# Side-chain recognition between a minibinder and a GST-domain protein

The target is a GST N-terminal domain-containing protein from Neoheterodontei, a group of bivalves. The sequence shown may represent just one domain.

Target sequence: MVLEFYYDLLSQPCRAVYLFLKAAGIKFEPKVIDLMKGENYNPEFLKKNPFHKVPLIDDGGFILAESVTIMRYIAIQYKLPEHWYPRADVRAQARVDEFLNWQHLCVRKPCMELYHSVFQGSIGIGRFTKQPLVQEKVHRAREEIAKCVTHIANHYLNGKPFIAGDYISAADVLGVCELAQIAAVGEEASYANNRIVVAWMERVKSKLQPHYDECMRKLDGFKKMNEDANAEMAWVVSQIAARSGEGPNSTRGDRGILHQSGCRYDK

The starting binder has 76 residues: SAEAFAKSLKERVKGVIEMIELQEFVESEPMREVERLLAKAEKLLAEAGGNEELLEQVEELLNEIEEIFNEMMRFN

Backbone model:
Amino acid sequence: MVLEFYYDLLSQPCRAVYLFLKAAGIKFEPKVIDLMKGENYNPEFLKKNPFHKVPLIDDGGFILAESVTIMRYIAIQYKLPEHWYPRADVRAQARVDEFLNWQHLCVRKPCMELYHSVFQGSIGIGRFTKQPLVQEKVHRAREEIAKCVTHIANHYLNGKPFIAGDYISAADVLGVCELAQIAAVGEEASYANNRIVVAWMERVKSKLQPHYDECMRKLDGFKKMNEDANAEMAWVVSQIAARSGEGPNSTRGDRGILHQSGCRYDK
Amino acid sequence: SAEAFAKSLKERVKGVIEMIELQEFVESEPMREVERLLAKAEKLLAEAGGNEELLEQVEELLNEIEEIFNEMMRFN
């Protein structure tokens, strides 16, 4: 009986579970769910998870959601090496769990807010209905990410090569996948100026090859799509402005907001 | 003005239609709700003329449609 894995590699928790399974050599039947087409709302999938979320596993009829719980289950059930998720040393386990639980609100939430806000403007509904980005949400998310990046560098890593110590664990796999998500919308500057965090991310990537590059192909393609859409929009705007005599950066009515006095964003 | 507001709402309706056609969403409860709300918005917009109260109802329907899309497109 084969472990079934329901996922889309556009989703950071799915990439974390994917890498965990691949690095551990666990065979699984891929059950790809296309999030861009809303396949997670398919009635057949809802029978397995009524909350319409991925990642999801089905291990011989045992259905389990939640990436953190899935990785813990896999480590225990498939008897993975202790460093992935410690089971003999309660204090070592607690350090991995501390990060895994801390990141939900402090890394994932602000990264998803940033990702979603920018995504809406590039190829999401906001692009099609010409709704402006909510700059306050973007600014807040960037500030929160900067705080979490500093906290990872100074508290969790604190001179160590990995979150829990000398060896890679589930904490590192999830943490890197969470931060990597925002590169898809061109927001990698939020972590890229912290050399400690960048070096850690590179160490984790290196330990997870060749699986890391394999799992990132879909997100990298999505990043390219976002870049191309933004470049196409900029070109279209410049062509319209050239025909009408307006510059690409000129203010347009209520929707083409150009903030005045005191606004540094449009100088 | 009511005229500018109506024009803006017409552009939003057109954008919703374009997204539906481009993204090729599978059939689902959220998409059925989007289509129902869109049909209602189109009907009200056609009847509104310069009636600002009706235009506000169209805006609310479009806001609801966009919320459904935003939720569907969350990748956790």

The site is largely helical. One side includes the target's Leu35, Met36, Lys37 and Tyr41, and the other runs from its Met112, His116 and Phe119 to Ile125, Phe128 and Thr129.

All structures and outcomes here are computed predictions, not laboratory measurements. Each variant is compared with its parent, the best design up to that point, and the swaps are all in the binder.

## Phenylalanine 69 to methionine

Swapping phenylalanine 69 for methionine has a neutral predicted effect. In the binder's third helix, the flexible methionine rests against the target's Ile125 just as the ring does, suggesting that this nonpolar contact needs no aromatic group. The parent stays.

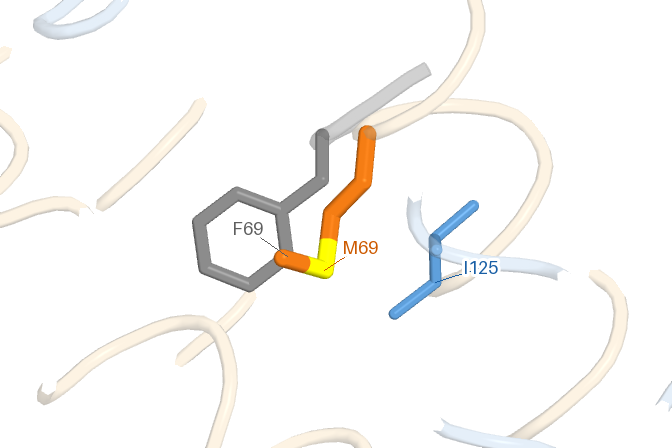
Phenylalanine 69 to methionine beside target Ile125, with the old side chain gray, the new one orange and the target blue. These views use one predicted model apiece and draw its polar contacts as dashes; some don't hold up in repeat predictions, and the text doesn't count them.

## Leucine 22 to lysine

With leucine 22 changed to lysine, the predicted effect is positive. Both side chains reach from the first helix to the target's Phe128. Lysine can lay its hydrocarbon stem against a ring while its charged tip stays in water, which may suit this position. A salt bridge also appears between binder Glu11 and target Lys130, though its contribution is uncertain. This variant becomes the parent.

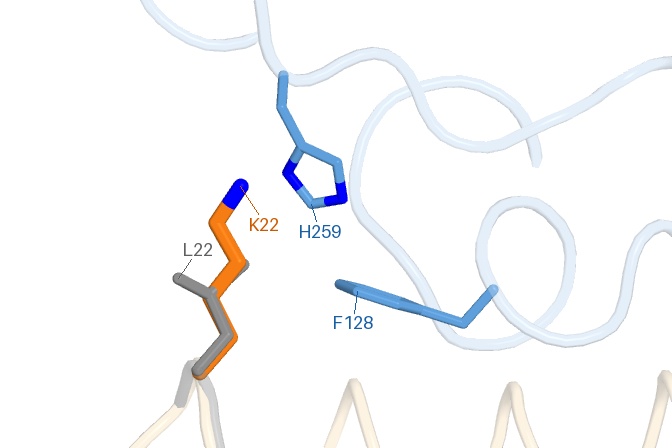
Leucine 22 to lysine, with target Phe128 and His259.

## Phenylalanine 69 to leucine

Leucine in place of phenylalanine 69 is predicted to make little difference. It too meets the target's Ile125. Elsewhere, new hydrogen bonds appear, including one from binder Gln23 to the backbone of target Met36, while binder Glu11 loses its salt bridge and binder Glu66 its hydrogen bond to target Thr129. Phenylalanine is retained.

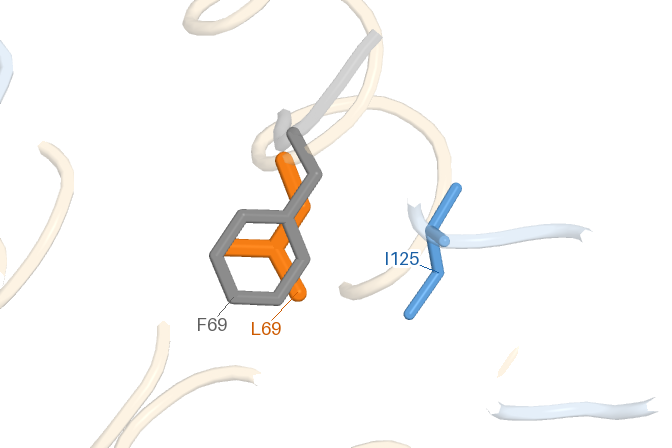
Phenylalanine 69 to leucine, next to target Ile125.

## Glycine 15 to alanine

The predicted effect of changing glycine 15 to alanine is strongly negative. The glycine, in the first helix, only grazes the target's Phe128 and Thr129, whereas alanine sits against Phe128. The binder's Glu11 salt bridge also disappears. Alanine usually favors a helix, but having no side chain here may let this one settle more closely onto the target. The swap is dropped.

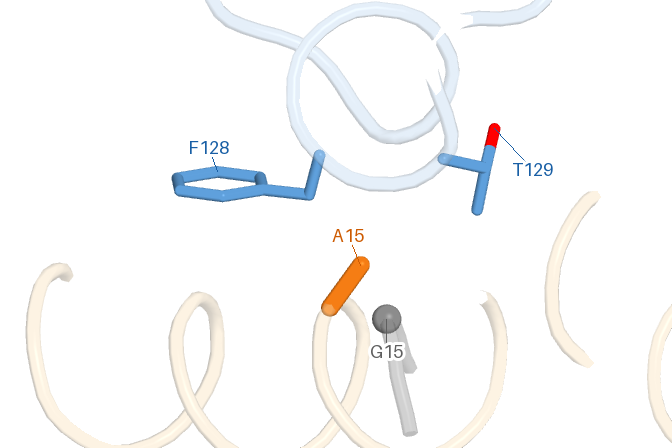
Glycine 15 to alanine, with target Phe128 and Thr129.

## Asparagine 70 to serine

Replacing asparagine 70 with serine gives a neutral predicted effect. The asparagine, in the third helix, lies against the target's His116, and serine forms hydrogen bonds to that residue, including through the backbone. Such bonds replace bonds to water, which may explain the lack of net gain. The parent is unchanged.

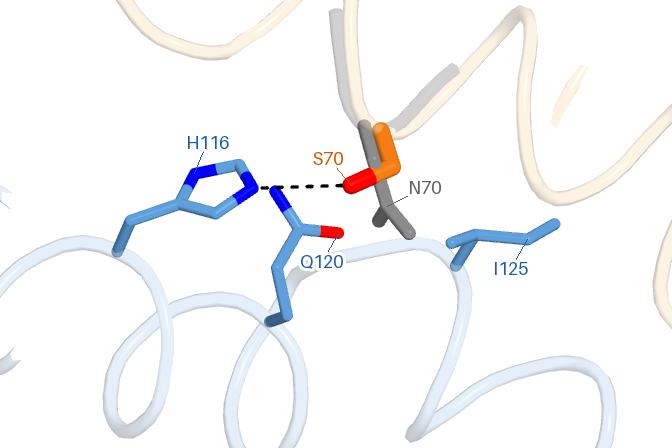
Asparagine 70 to serine, among target His116, Gln120 and Ile125.

## Asparagine 76 to aspartate

For asparagine 76 to aspartate, the prediction scarcely moves. This last residue of the binder leaves the target's Lys53 and meets its Arg108 and Met112 instead. A negative charge could suit the arginine, but the tail appears simply to trade one resting place for another. Asparagine stays.

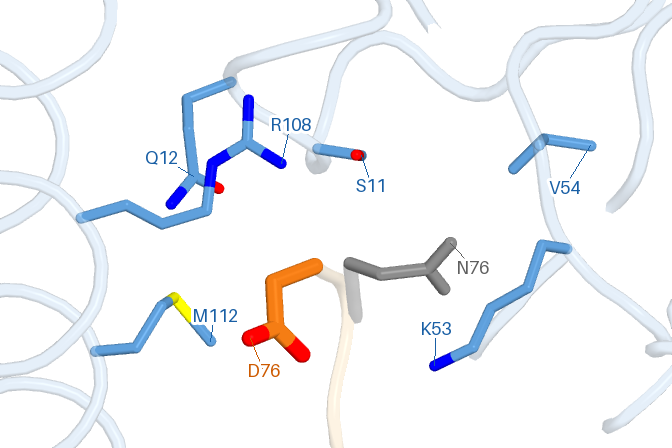
Asparagine 76 to aspartate, with target residues including Lys53, Arg108 and Met112.

## Methionine 73 to serine and arginine 74 to proline

Changing methionine 73 to serine and arginine 74 to proline has a negative predicted effect. At the end of the third helix, methionine bridges the target's Met36 and Phe119, while the short serine hardly reaches the surface. The proline abandons the arginine's partner, target His116, for Leu35, Met36 and Phe119, and binder Phe75 loses its hold on the first two. Lost nonpolar bulk and a constrained backbone could each be responsible. Neither swap is kept.

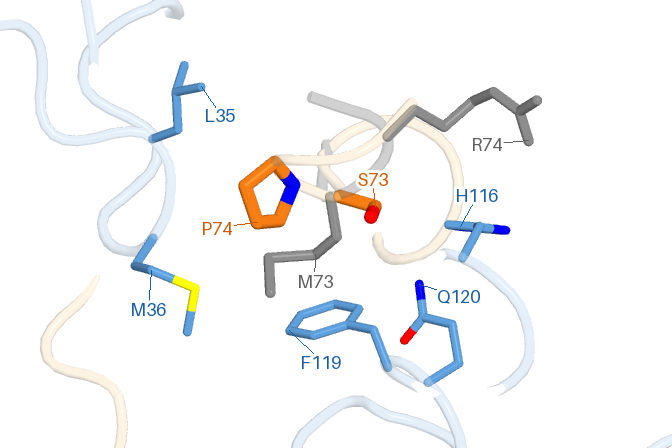
Methionine 73 to serine and arginine 74 to proline near target Leu35, Met36, His116 and Phe119, with the old binder overlaid on the new pose.

## Glycine 15 to tryptophan and phenylalanine 69 to tyrosine

When glycine 15 becomes tryptophan and phenylalanine 69 becomes tyrosine, the predicted effect is negative. Tryptophan meets the target's Phe128, tyrosine moves from target Ile125 to Phe119, and the binder shifts. Its Arg12 parts from target Thr129, and its Glu18 from Phe128. The indole may displace the first helix, although bulk alone cannot explain why the much smaller alanine fares worse. The parent stands.

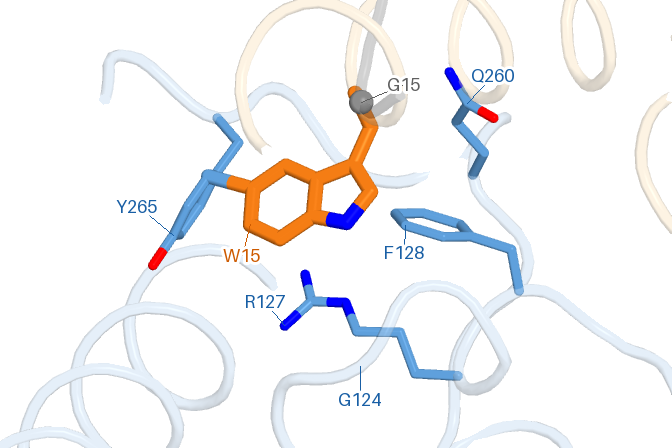
Glycine 15 to tryptophan near target Gly124, Arg127 and Phe128, with the old binder overlaid on the new pose.

## Glutamate 18 to arginine and phenylalanine 75 to asparagine

Glutamate 18 to arginine, paired with phenylalanine 75 to asparagine, gives a negative predicted effect. In the first helix, arginine keeps the contact with target Phe128 and adds a hydrogen bond to its backbone. In the tail, phenylalanine nestles among the target's Leu35, Met36 and Tyr115, whereas asparagine only brushes Leu35 and Met112. Vacating that hydrophobic patch is the likelier cost, though the swaps are not tested separately. Both are discarded.

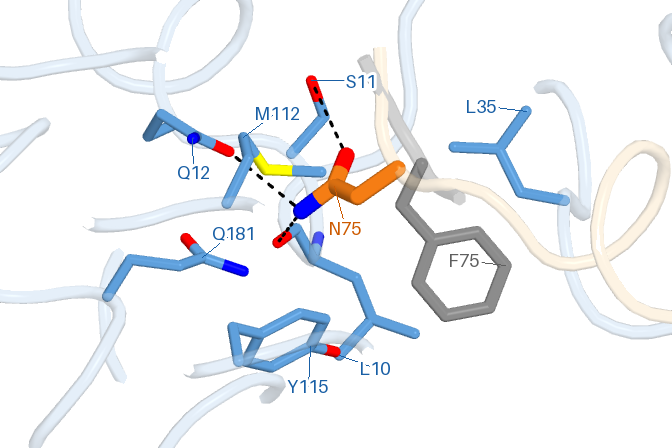
Phenylalanine 75 to asparagine, with target residues including Leu35, Met112 and Tyr115.

## Phenylalanine 69 to tyrosine

On its own, phenylalanine 69 to tyrosine is neutral in its predicted effect. The ring stays on target Ile125 and also reaches Gly124, which binder Met19 no longer touches. This tolerance points to tryptophan 15 as the main liability in the earlier pair. The parent is retained.

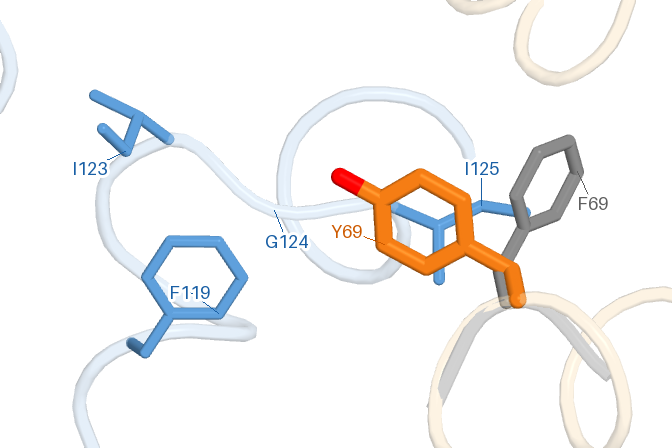
Phenylalanine 69 to tyrosine, with target Phe119, Ile123, Gly124 and Ile125.

## Methionine 19 to phenylalanine and arginine 74 to tryptophan

The predicted effect is positive when methionine 19 becomes phenylalanine and arginine 74 becomes tryptophan. In the first helix, phenylalanine covers the same target residues as methionine, Gly124, Ile125 and Phe128, with a more rigid surface. In the tail, tryptophan extends arginine's contact with target His116 to Met112 and Glu113. Either ring, or both, may improve the fit.

Binder Gln23 gains a hydrogen bond to the backbone of target Met36. The binder's Glu11 salt bridge is lost, so it seems dispensable. Both swaps enter the new parent.

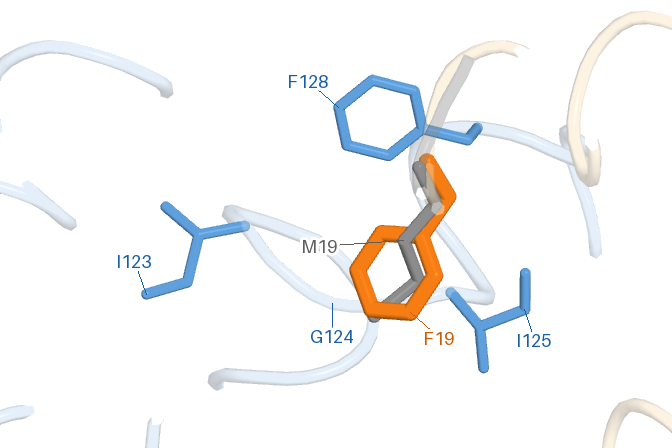
Methionine 19 to phenylalanine, with target Ile123, Gly124, Ile125 and Phe128.

## Lysine 22 to phenylalanine and valine 26 to tryptophan

Together, lysine 22 to phenylalanine and valine 26 to tryptophan have a negative predicted effect. Position 22 still touches target Phe128. In the loop after the first helix, tryptophan preserves valine's backbone hydrogen bond to target Lys37 and its contacts with Lys37 and Glu39, adding Asn42. Binder Phe75, however, loses touch with target Phe119. A large ring may be poorly suited to the polar surroundings of position 26, but neither swap can be singled out. Both are set aside.

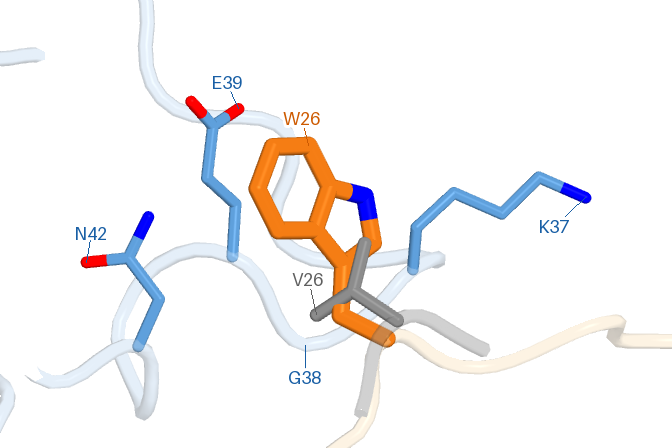
Valine 26 to tryptophan, with target Lys37, Gly38, Glu39 and Asn42.

## Proline 30 to tyrosine and glutamate 66 to glutamine

A negative predicted effect follows from changing proline 30 to tyrosine and glutamate 66 to glutamine. Tyrosine keeps proline's contact with target Tyr41, but gives up a rigid residue near the start of the second helix. In the third helix, glutamine still meets target Ile125 but loses both contact and hydrogen bond with Thr129. That bond also vanishes in the neutral leucine 69 variant, so it is unlikely to be the whole explanation. The parent stays.

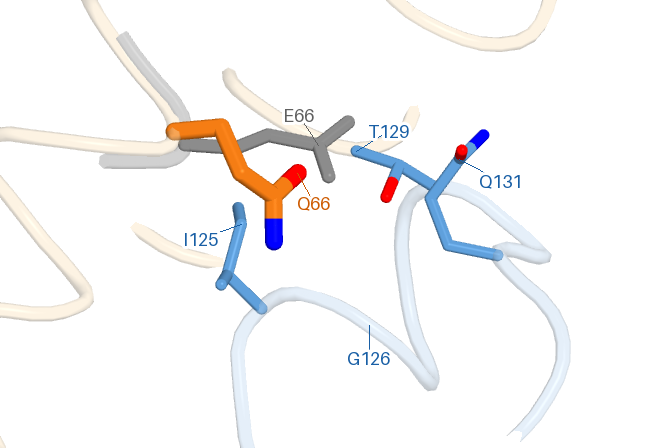
Glutamate 66 to glutamine, with target Ile125, Gly126, Thr129 and Gln131.

## Serine 28 to methionine

Serine 28 to methionine is negative in its predicted effect. Both residues touch target Tyr41 from the loop before the second helix, and binder Phe75 even gains a backbone hydrogen bond to target Ser11. The contacts do not explain the decline, though a small polar residue may better support the turn. Serine is kept.

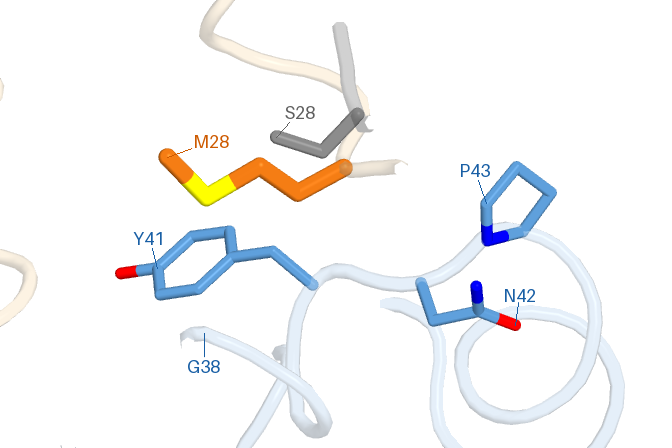
Serine 28 to methionine, with target Gly38, Tyr41, Asn42 and Pro43.

## The resulting design

The best design carries methionine 19 to phenylalanine, leucine 22 to lysine and arginine 74 to tryptophan. Their combined predicted effect relative to the start is strongly positive, and the interface is modelled with confidence.

Final sequence: SAEAFAKSLKERVKGVIEFIEKQEFVESEPMREVERLLAKAEKLLAEAGGNEELLEQVEELLNEIEEIFNEMMWFN

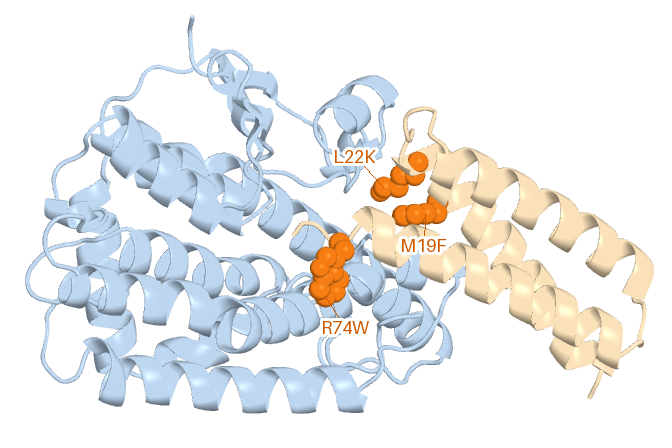
The final complex, with the target pale blue, the binder pale orange and side chains that differ from the start as orange spheres.

## What this target wants from a binder

The predictions favor covering two hydrophobic patches. Around the target's Ile125 and Phe128, they favor binder Phe19, flanked by Lys22 and with no side chain at position 15. At the target's Leu35, Met36 and Phe119, they favor large nonpolar residues, binder Met73 and Phe75, with Trp74 alongside on target His116. The evidence for positions 19, 73, 74 and 75 comes only from paired swaps.

Between the patches and the binder's second helix, the modelled interface also relies on a loop: binder Val26 pairs its backbone with target Lys37, while binder Ser28 and Pro30 meet target Tyr41. Binder position 69 accepts phenylalanine, methionine, leucine or tyrosine, and positions 70 and 76 tolerate the small polar alternatives tried.

The predictions argue most clearly against enlarging binder Gly15 or putting methionine at position 28. More tentatively, they disfavor small polar residues at 73 and 75, proline at 74, added rings at 22, 26 and 30, and glutamine at 66. An extra contact or hydrogen bond does not by itself promise better predicted binding.